# Mutating a nanobody against a heavy metal sensor histidine kinase

The target is a heavy metal sensor signal transduction histidine kinase from Pseudomonadota.

Target sequence, possibly a single domain: MKVLPMTWQRLVNDAGQTCPRCRDTGSEVQAAVERLRQALAPLGVEPQLQTQELSEATFLAEPVVSNRILINGEPIEHWLGAQTGTSPCCEQCGDNECRTLAMDGQTYEVIPQALIVRAGLIAATRMLDSTLPS

Starting nanobody, numbered sequentially along the chain: QVQLVESGGGLVQAGASLRLSCAASGSINDSDLGIEGWYRQAPGKQRELVAAIYDFIGRINYADSVKGRFTISRDRAKNMVYLQMNSLKPEDTAVYYCNFFEVGEPELEDSWGQGTQVTVSS

Predicted complex (target, then binder):
Amino acid sequence: MKVLPMTWQRLVNDAGQTCPRCRDTGSEVQAAVERLRQALAPLGVEPQLQTQELSEATFLAEPVVSNRILINGEPIEHWLGAQTGTSPCCEQCGDNECRTLAMDGQTYEVIPQALIVRAGLIAATRMLDSTLPS
Amino acid sequence: QVQLVESGGGLVQAGASLRLSCAASGSINDSDLGIEGWYRQAPGKQRELVAAIYDFIGRINYADSVKGRFTISRDRAKNMVYLQMNSLKPEDTAVYYCNFFEVGEPELEDSWGQGTQVTVSS
Repeated sequence: MKVLPMTWQRLVNDAGQTCPRCRDTGSEVQAAVERLRQALAPLGVEPQLQTQELSEATFLAEPVVSNRILINGEPIEHWLGAQTGTSPCCEQCGDNECRTLAMDGQTYEVIPQALIVRAGLIAATRMLDSTLPS
Repeated sequence: QVQLVESGGGLVQAGASLRLSCAASGSINDSDLGIEGWYRQAPGKQRELVAAIYDFIGRINYADSVKGRFTISRDRAKNMVYLQMNSLKPEDTAVYYCNFFEVGEPELEDSWGQGTQVTVSS
């Protein structure tokens, strides 16, 4: 069984709260991982999700790290050919610019599960191609 | 909503061949996220994958027990999936189901049909 590592990073403030865009993306990530698990199991690939809480200090140093999804070590935008952008954060994140994903003329503050599933399948394809030894 | 109809099963002797057909009706997205496959379930056992076409990697996967004997194929124009079963063995006895699965779609629990019975006598 091969593991497809997935990491979702988000700001959690000192009160233990996360903003609505991160919360909603978290729901989409959980749904996407389950669909990937079902689709990839017959191929011997298991997605493994780790969630990372970022401190306020880490967020203030680089706000675009919050709500970032890594698949096999690469940002989801890498797999999709998408662009990382920013938009004004919610009130819980102050006067900062928070991460967006831009693709095909659309901008997403909440990353939909369909895009996460697509990125996961592309990454899994790369993994399966590299395992042809002899 | 897709409806699937399996056909081509029957009672045969060991060593014989059968060809199963799967007709799909309704809307099927022609996307890279599709999996078209044949599954089987013997009495008292769980449904297992027999053969599948994984569109997102352009690959066909076979269960080890059928490699070299079974061949899956697809006719996109007719919306059909086939399973050619050669050198049949008694352990191939099962109800065979087809499925068209798109990873980004809702659950497929209601997509399973009644299947087609294959019985291989010794």

All structures and outcomes here come from computational predictions of the binding interface, and none has been measured.

## Step 1: F56W and F101G

What happens when one binder phenylalanine grows and another loses its side chain?

F56W with F101G is expected to reduce affinity, so the starting design remains the template, the best design so far. Phe56 in CDR2 lies against the target's Leu40, Leu43 and Leu121, and its backbone hydrogen-bonds to Thr125. Phe101 in CDR3 covers target Ala39. The variant cannot be placed reliably, but tryptophan may crowd the leucines while glycine leaves a gap.

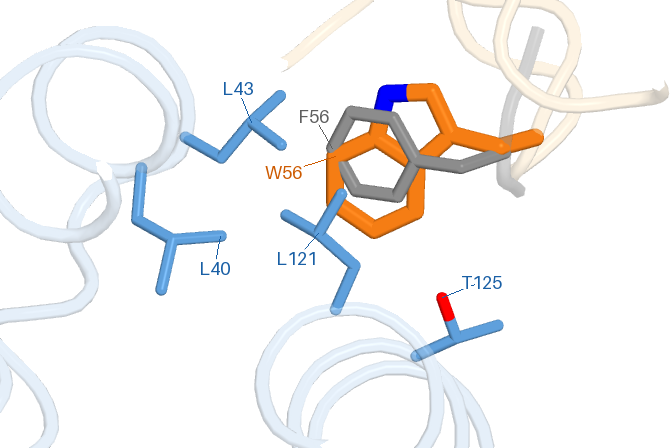
F56W is shown with the old side chain in gray, the new one in orange, and target Leu40, Leu43, Leu121 and Thr125 in blue. Dashes in these pictures mark polar contacts in a single prediction; the text counts only contacts that most of the models share.

## Step 2: Y54W and F101H

How does the binder fare with different aromatic rings?

Y54W with F101H is predicted to be deleterious and is dropped. In the template, Tyr54 of CDR2 rests on target Leu43, and Phe101 on target Ala39. A bulkier indole or a more polar imidazole could suit this nonpolar surface less well, although the variant's pose is too uncertain to tell.

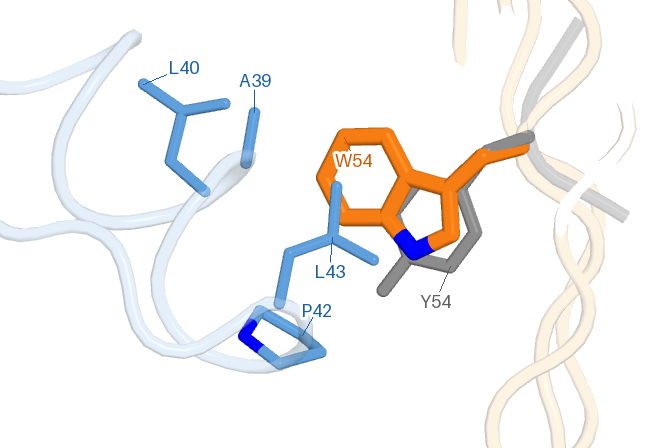
Y54W appears beside target Ala39, Leu40, Pro42 and Leu43.

## Step 3: R59I and V103S

What follows if CDR2 becomes less polar and CDR3 more so?

With R59I and V103S the modelled interaction gets weaker, and the template stays. The binder's Arg59 only grazes target Leu128, whereas its Val103 nestles against target Ala39, Val117 and Leu121 and hydrogen-bonds through its backbone to Arg35. Serine plausibly gives up that hydrophobic packing, but no dependable pose confirms this, and neither mutation is tried alone.

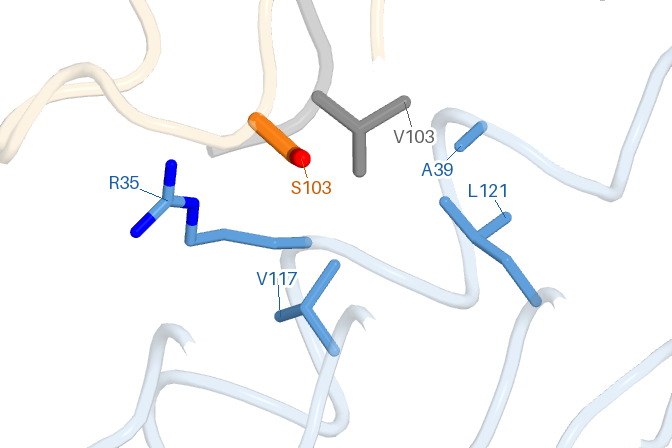
V103S is drawn with target Arg35, Ala39, Val117 and Leu121.

## Step 4: R59T and V103T

What does threonine do at the same two positions?

R59T with V103T is predicted to destabilize the complex and is set aside. Threonine keeps valine's branched shape but would bring a hydroxyl toward the nonpolar patch of target Ala39, Val117 and Leu121. Shape alone may therefore be insufficient, though the new contacts are uncertain and losing the binder's Arg59 could also matter.

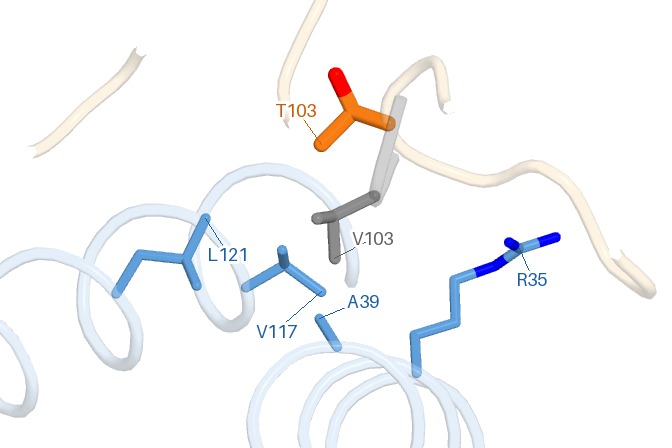
V103T is laid onto the template's pose, with target Arg35, Ala39, Val117 and Leu121.

## Step 5: I35V and F56P

How do two smaller nonpolar residues affect the interface?

Affinity is expected to fall with I35V and F56P, so neither is kept. Valine trims the CDR1 side chain that meets target Ala39. Proline removes the aromatic ring from the target's leucines and constrains a backbone that hydrogen-bonds to target Thr125. Either could be costly, and the variant has no trustworthy pose to distinguish them.

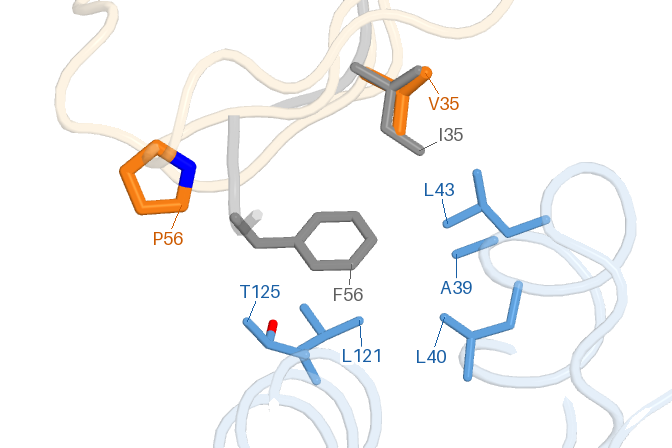
I35V and F56P are laid onto the template's pose, with target Ala39, Leu40, Leu43, Leu121 and Thr125.

## Step 6: F56Y

What difference does a single added hydroxyl make?

F56Y is predicted to be deleterious, and the template keeps Phe56. Here the effect belongs to one position. Although the tyrosine cannot be located with confidence, a likely reason is that target Leu40, Leu43 and Leu121 offer its hydroxyl no side-chain partner to replace the water it would shed.

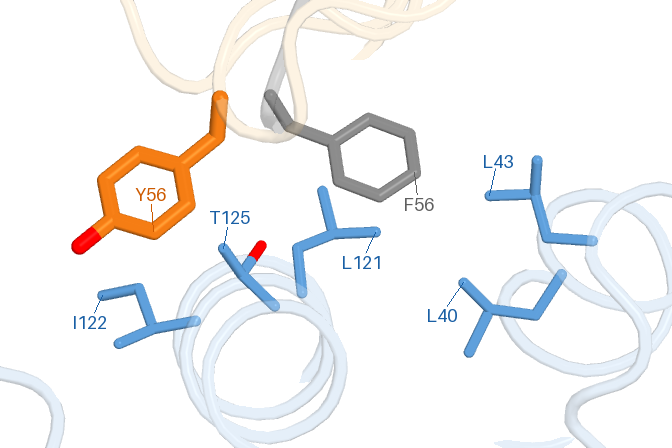
F56Y is shown among target Leu40, Leu43, Leu121, Ile122 and Thr125.

## Step 7: Y54I and F101V

What if branched aliphatic side chains replace two rings?

The modelled interaction weakens with Y54I and F101V, leaving the template unchanged. Both replacements are hydrophobic, but they may not reach target Leu43 and Ala39 as the rings do. This remains an inference, since the variant's placement is unresolved.

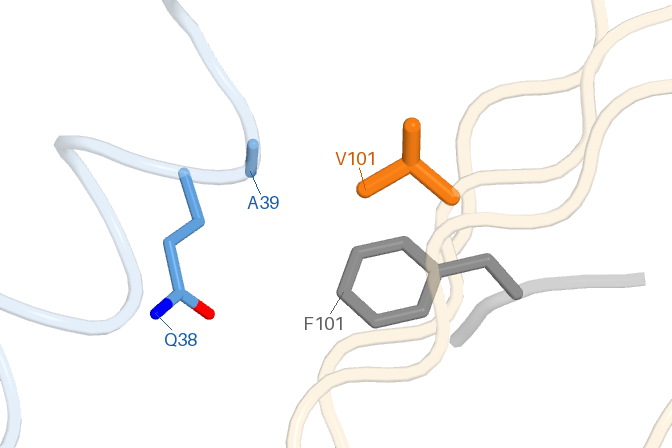
F101V appears with target Gln38 and Ala39.

## Step 8: G104Q

What comes of giving a CDR3 glycine a side chain?

G104Q is expected to enhance affinity, and this variant becomes the template. Gly104 only brushes target Arg35, and Gln104 makes no lasting target contact, so the effect is probably indirect, perhaps through a less flexible loop.

The binder's Val103 gains packing on target Ala114. Its Glu105 loses a backbone hydrogen bond to target Arg35 and settles against target Leu115, close to the like charge of target Asp104.

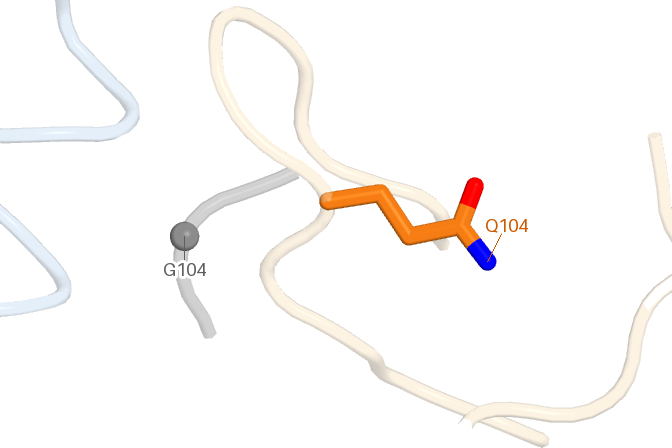
G104Q is shown with the old binder laid onto the new pose and no target residue near enough to draw.

## Step 9: S31D

Does an extra negative charge in CDR1 matter?

S31D is predicted to be neutral and is not carried forward. Neither serine nor aspartate holds a steady contact with the target, which fits the lack of effect.

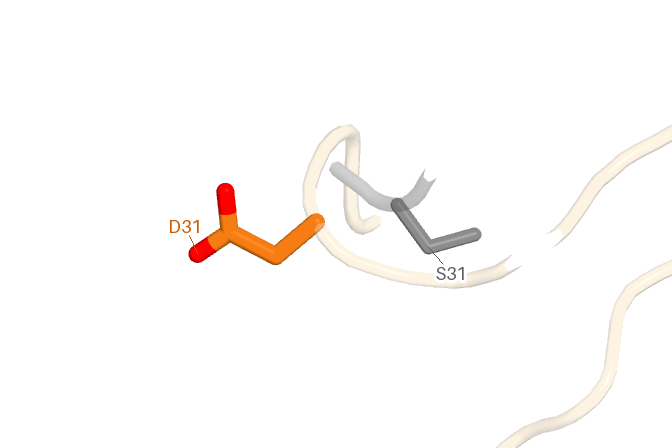
S31D is shown with no target residue close enough to include.

## Step 10: F56P and F101M

How does this template respond to proline and methionine in place of two phenylalanines?

F56P with F101M is predicted to destabilize the complex greatly, and both are discarded. Phe56 still sits on the target's leucines, while Phe101 now leans on target Arg35 and Val117. No reliable pose emerges, but removing both rings probably strips packing from CDR2 and CDR3 at once.

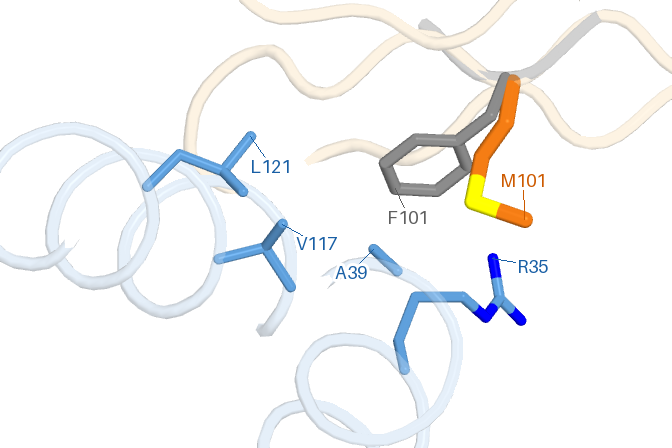
F101M is laid onto the template's pose, with target Arg35, Ala39, Val117 and Leu121.

## Step 11: L108I and D110W

What results from pairing a leucine isomer with an acid-to-aromatic swap in CDR3?

L108I with D110W is expected to reduce affinity, so the template stands. Ile108 touches the same target residues as Leu108: Arg35, Gln113, Ala114 and Val117. Asp110 forms a salt bridge with target Arg35, which Trp110 exchanges for packing on Arg35, Gln38 and Ala39 and a hydrogen bond to Gln38. The binder's Phe101 also trades its contact with Arg35 for one with Ala39. The added contacts may not repay the lost charge pair.

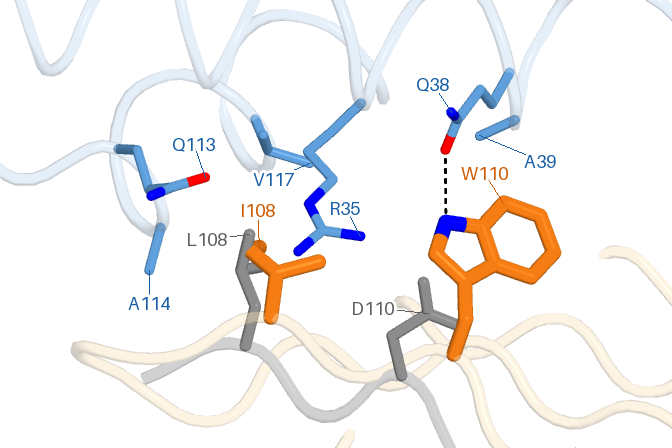
L108I and D110W are drawn with target Arg35, Gln38, Ala39, Gln113, Ala114 and Val117.

## Step 12: I57M and E105R

What do a longer CDR2 side chain and a CDR3 charge reversal do together?

The modelled interaction gets stronger with I57M and E105R, and both enter the template. Met57 keeps isoleucine's contacts with target Thr125 and Leu128 and also reaches Leu43. Arg105 merely skims target Arg35, giving up glutamate's packing on target Leu115 and Arg118 and its salt bridge to the latter, but also ending the like-charge encounter with target Asp104.

The whole pose shifts. The binder's Tyr54 now hydrogen-bonds to the backbone of target Ala39, Phe101 regains that alanine, and the Glu102 backbone hydrogen-bonds to target Arg35. Phe56 loses target Leu40 and Leu43 and its bond to Thr125. Neither mutation can be credited alone.

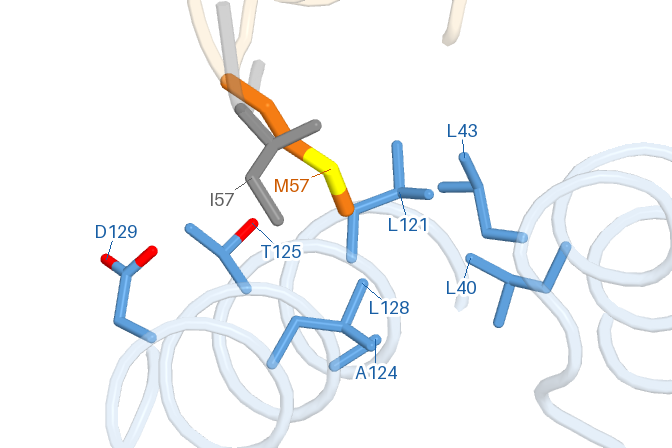
I57M is shown with target Leu40, Leu43, Leu121, Ala124, Thr125, Leu128 and Asp129.

## Step 13: Q104S

What happens when binder position 104 shrinks to serine?

Q104S is predicted to be strongly deleterious, so the template is unchanged. Both residues make only glancing contact with target Ala114. Elsewhere, the binder's Phe101 loses target Val117, and its Val103 loses both target Ala114 and the backbone hydrogen bond to Arg35. A loosened CDR3 may outweigh a new hydrogen bond from binder Asn61 to the backbone of target Pro42.

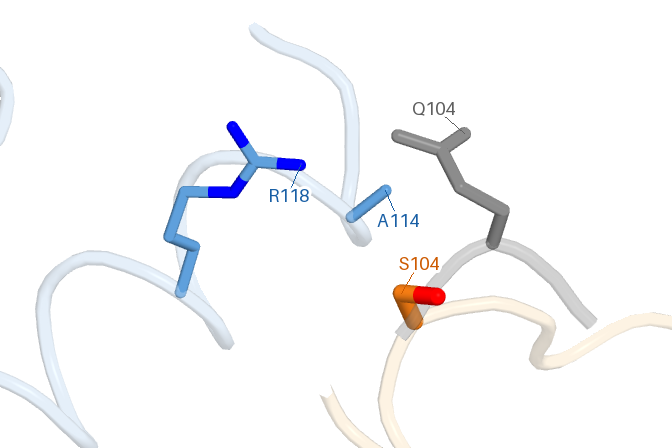
Q104S appears beside target Ala114 and Arg118.

## Step 14: Q104S and E109D

How does the same serine behave alongside a shorter acid in CDR3?

Q104S with E109D is predicted to be beneficial, and the pair is carried forward. Ser104 lightly touches target Ala114 and Arg118, while Asp109 retains glutamate's salt bridge with target Arg35. Comparison with step 13 shows that E109D makes the difference when Ser104 is present, although these contacts do not explain why. Perhaps the shorter acid holds the loop closer to the target.

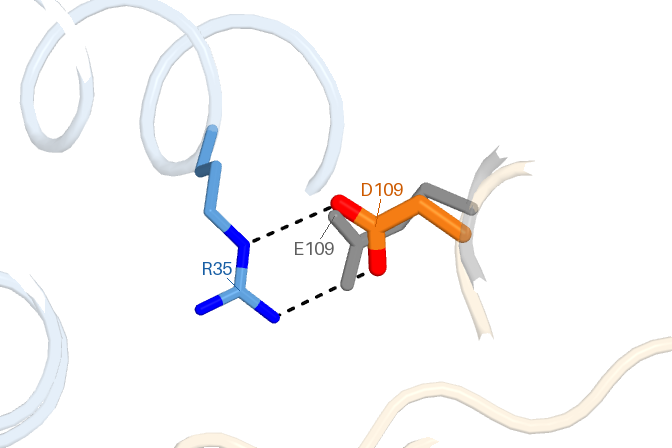
E109D is drawn with target Arg35.

## Step 15: S31D

What does aspartate at binder position 31 do in the current template?

S31D leaves the predicted affinity about the same and is not adopted. Ser31 has no persistent target contact, whereas Asp31 forms a salt bridge with target Arg118. The binder's Asp32 already pairs with that arginine, which may leave little for a second acid to add.

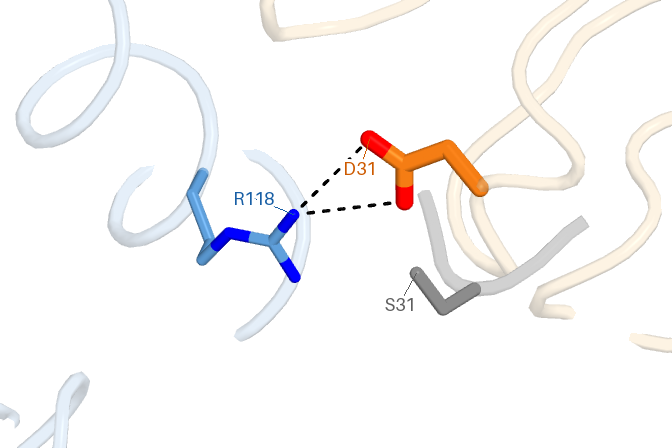
S31D is drawn with target Arg118.

## The resulting design

The best design is the template from step 14, which carries I57M, G104S, E105R and E109D relative to the start. Its modelled interaction is far stronger than the starting design's, and its interface is predicted with confidence.

Final sequence: QVQLVESGGGLVQAGASLRLSCAASGSINDSDLGIEGWYRQAPGKQRELVAAIYDFMGRINYADSVKGRFTISRDRAKNMVYLQMNSLKPEDTAVYYCNFFEVSRPELDDSWGQGTQVTVSS

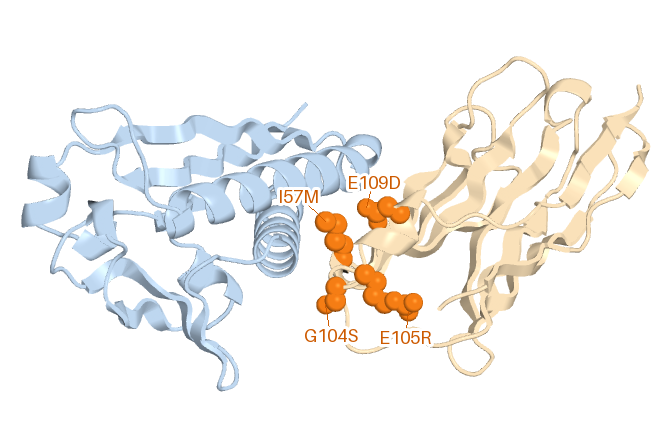
The whole final complex shows the target in pale blue, the binder in pale orange, and side chains that differ from the start as orange spheres.

## What this target wants from a binder

The predictions favor hydrophobic cover for the target's helices. The binder's Leu33 and Phe56 meet target Leu121, its Phe101 and Val103 share target Val117, and its Met57 spans target Leu43, Ala124, Thr125 and Leu128. Binder Ile35, Leu49, Tyr54 and Asn61 line the target stretch from Ala39 to Leu43, with the last two hydrogen-bonding to its backbone.

Around this core, the favored design answers arginines with acids: binder Asp32 pairs with target Arg118, and binder Asp109 with target Arg35, which also bonds to the CDR3 backbone at Glu102 and Val103. Position 104 seems to act through loop shape, and serine is favored there only together with Asp109.

The predictions argue against tyrosine at binder position 56. Less directly, because those mutations come in pairs, they also disfavor proline or tryptophan there, replacing the rings at 54 and 101, polar residues at 103, and trading an acid that pairs with target Arg35 for bulk.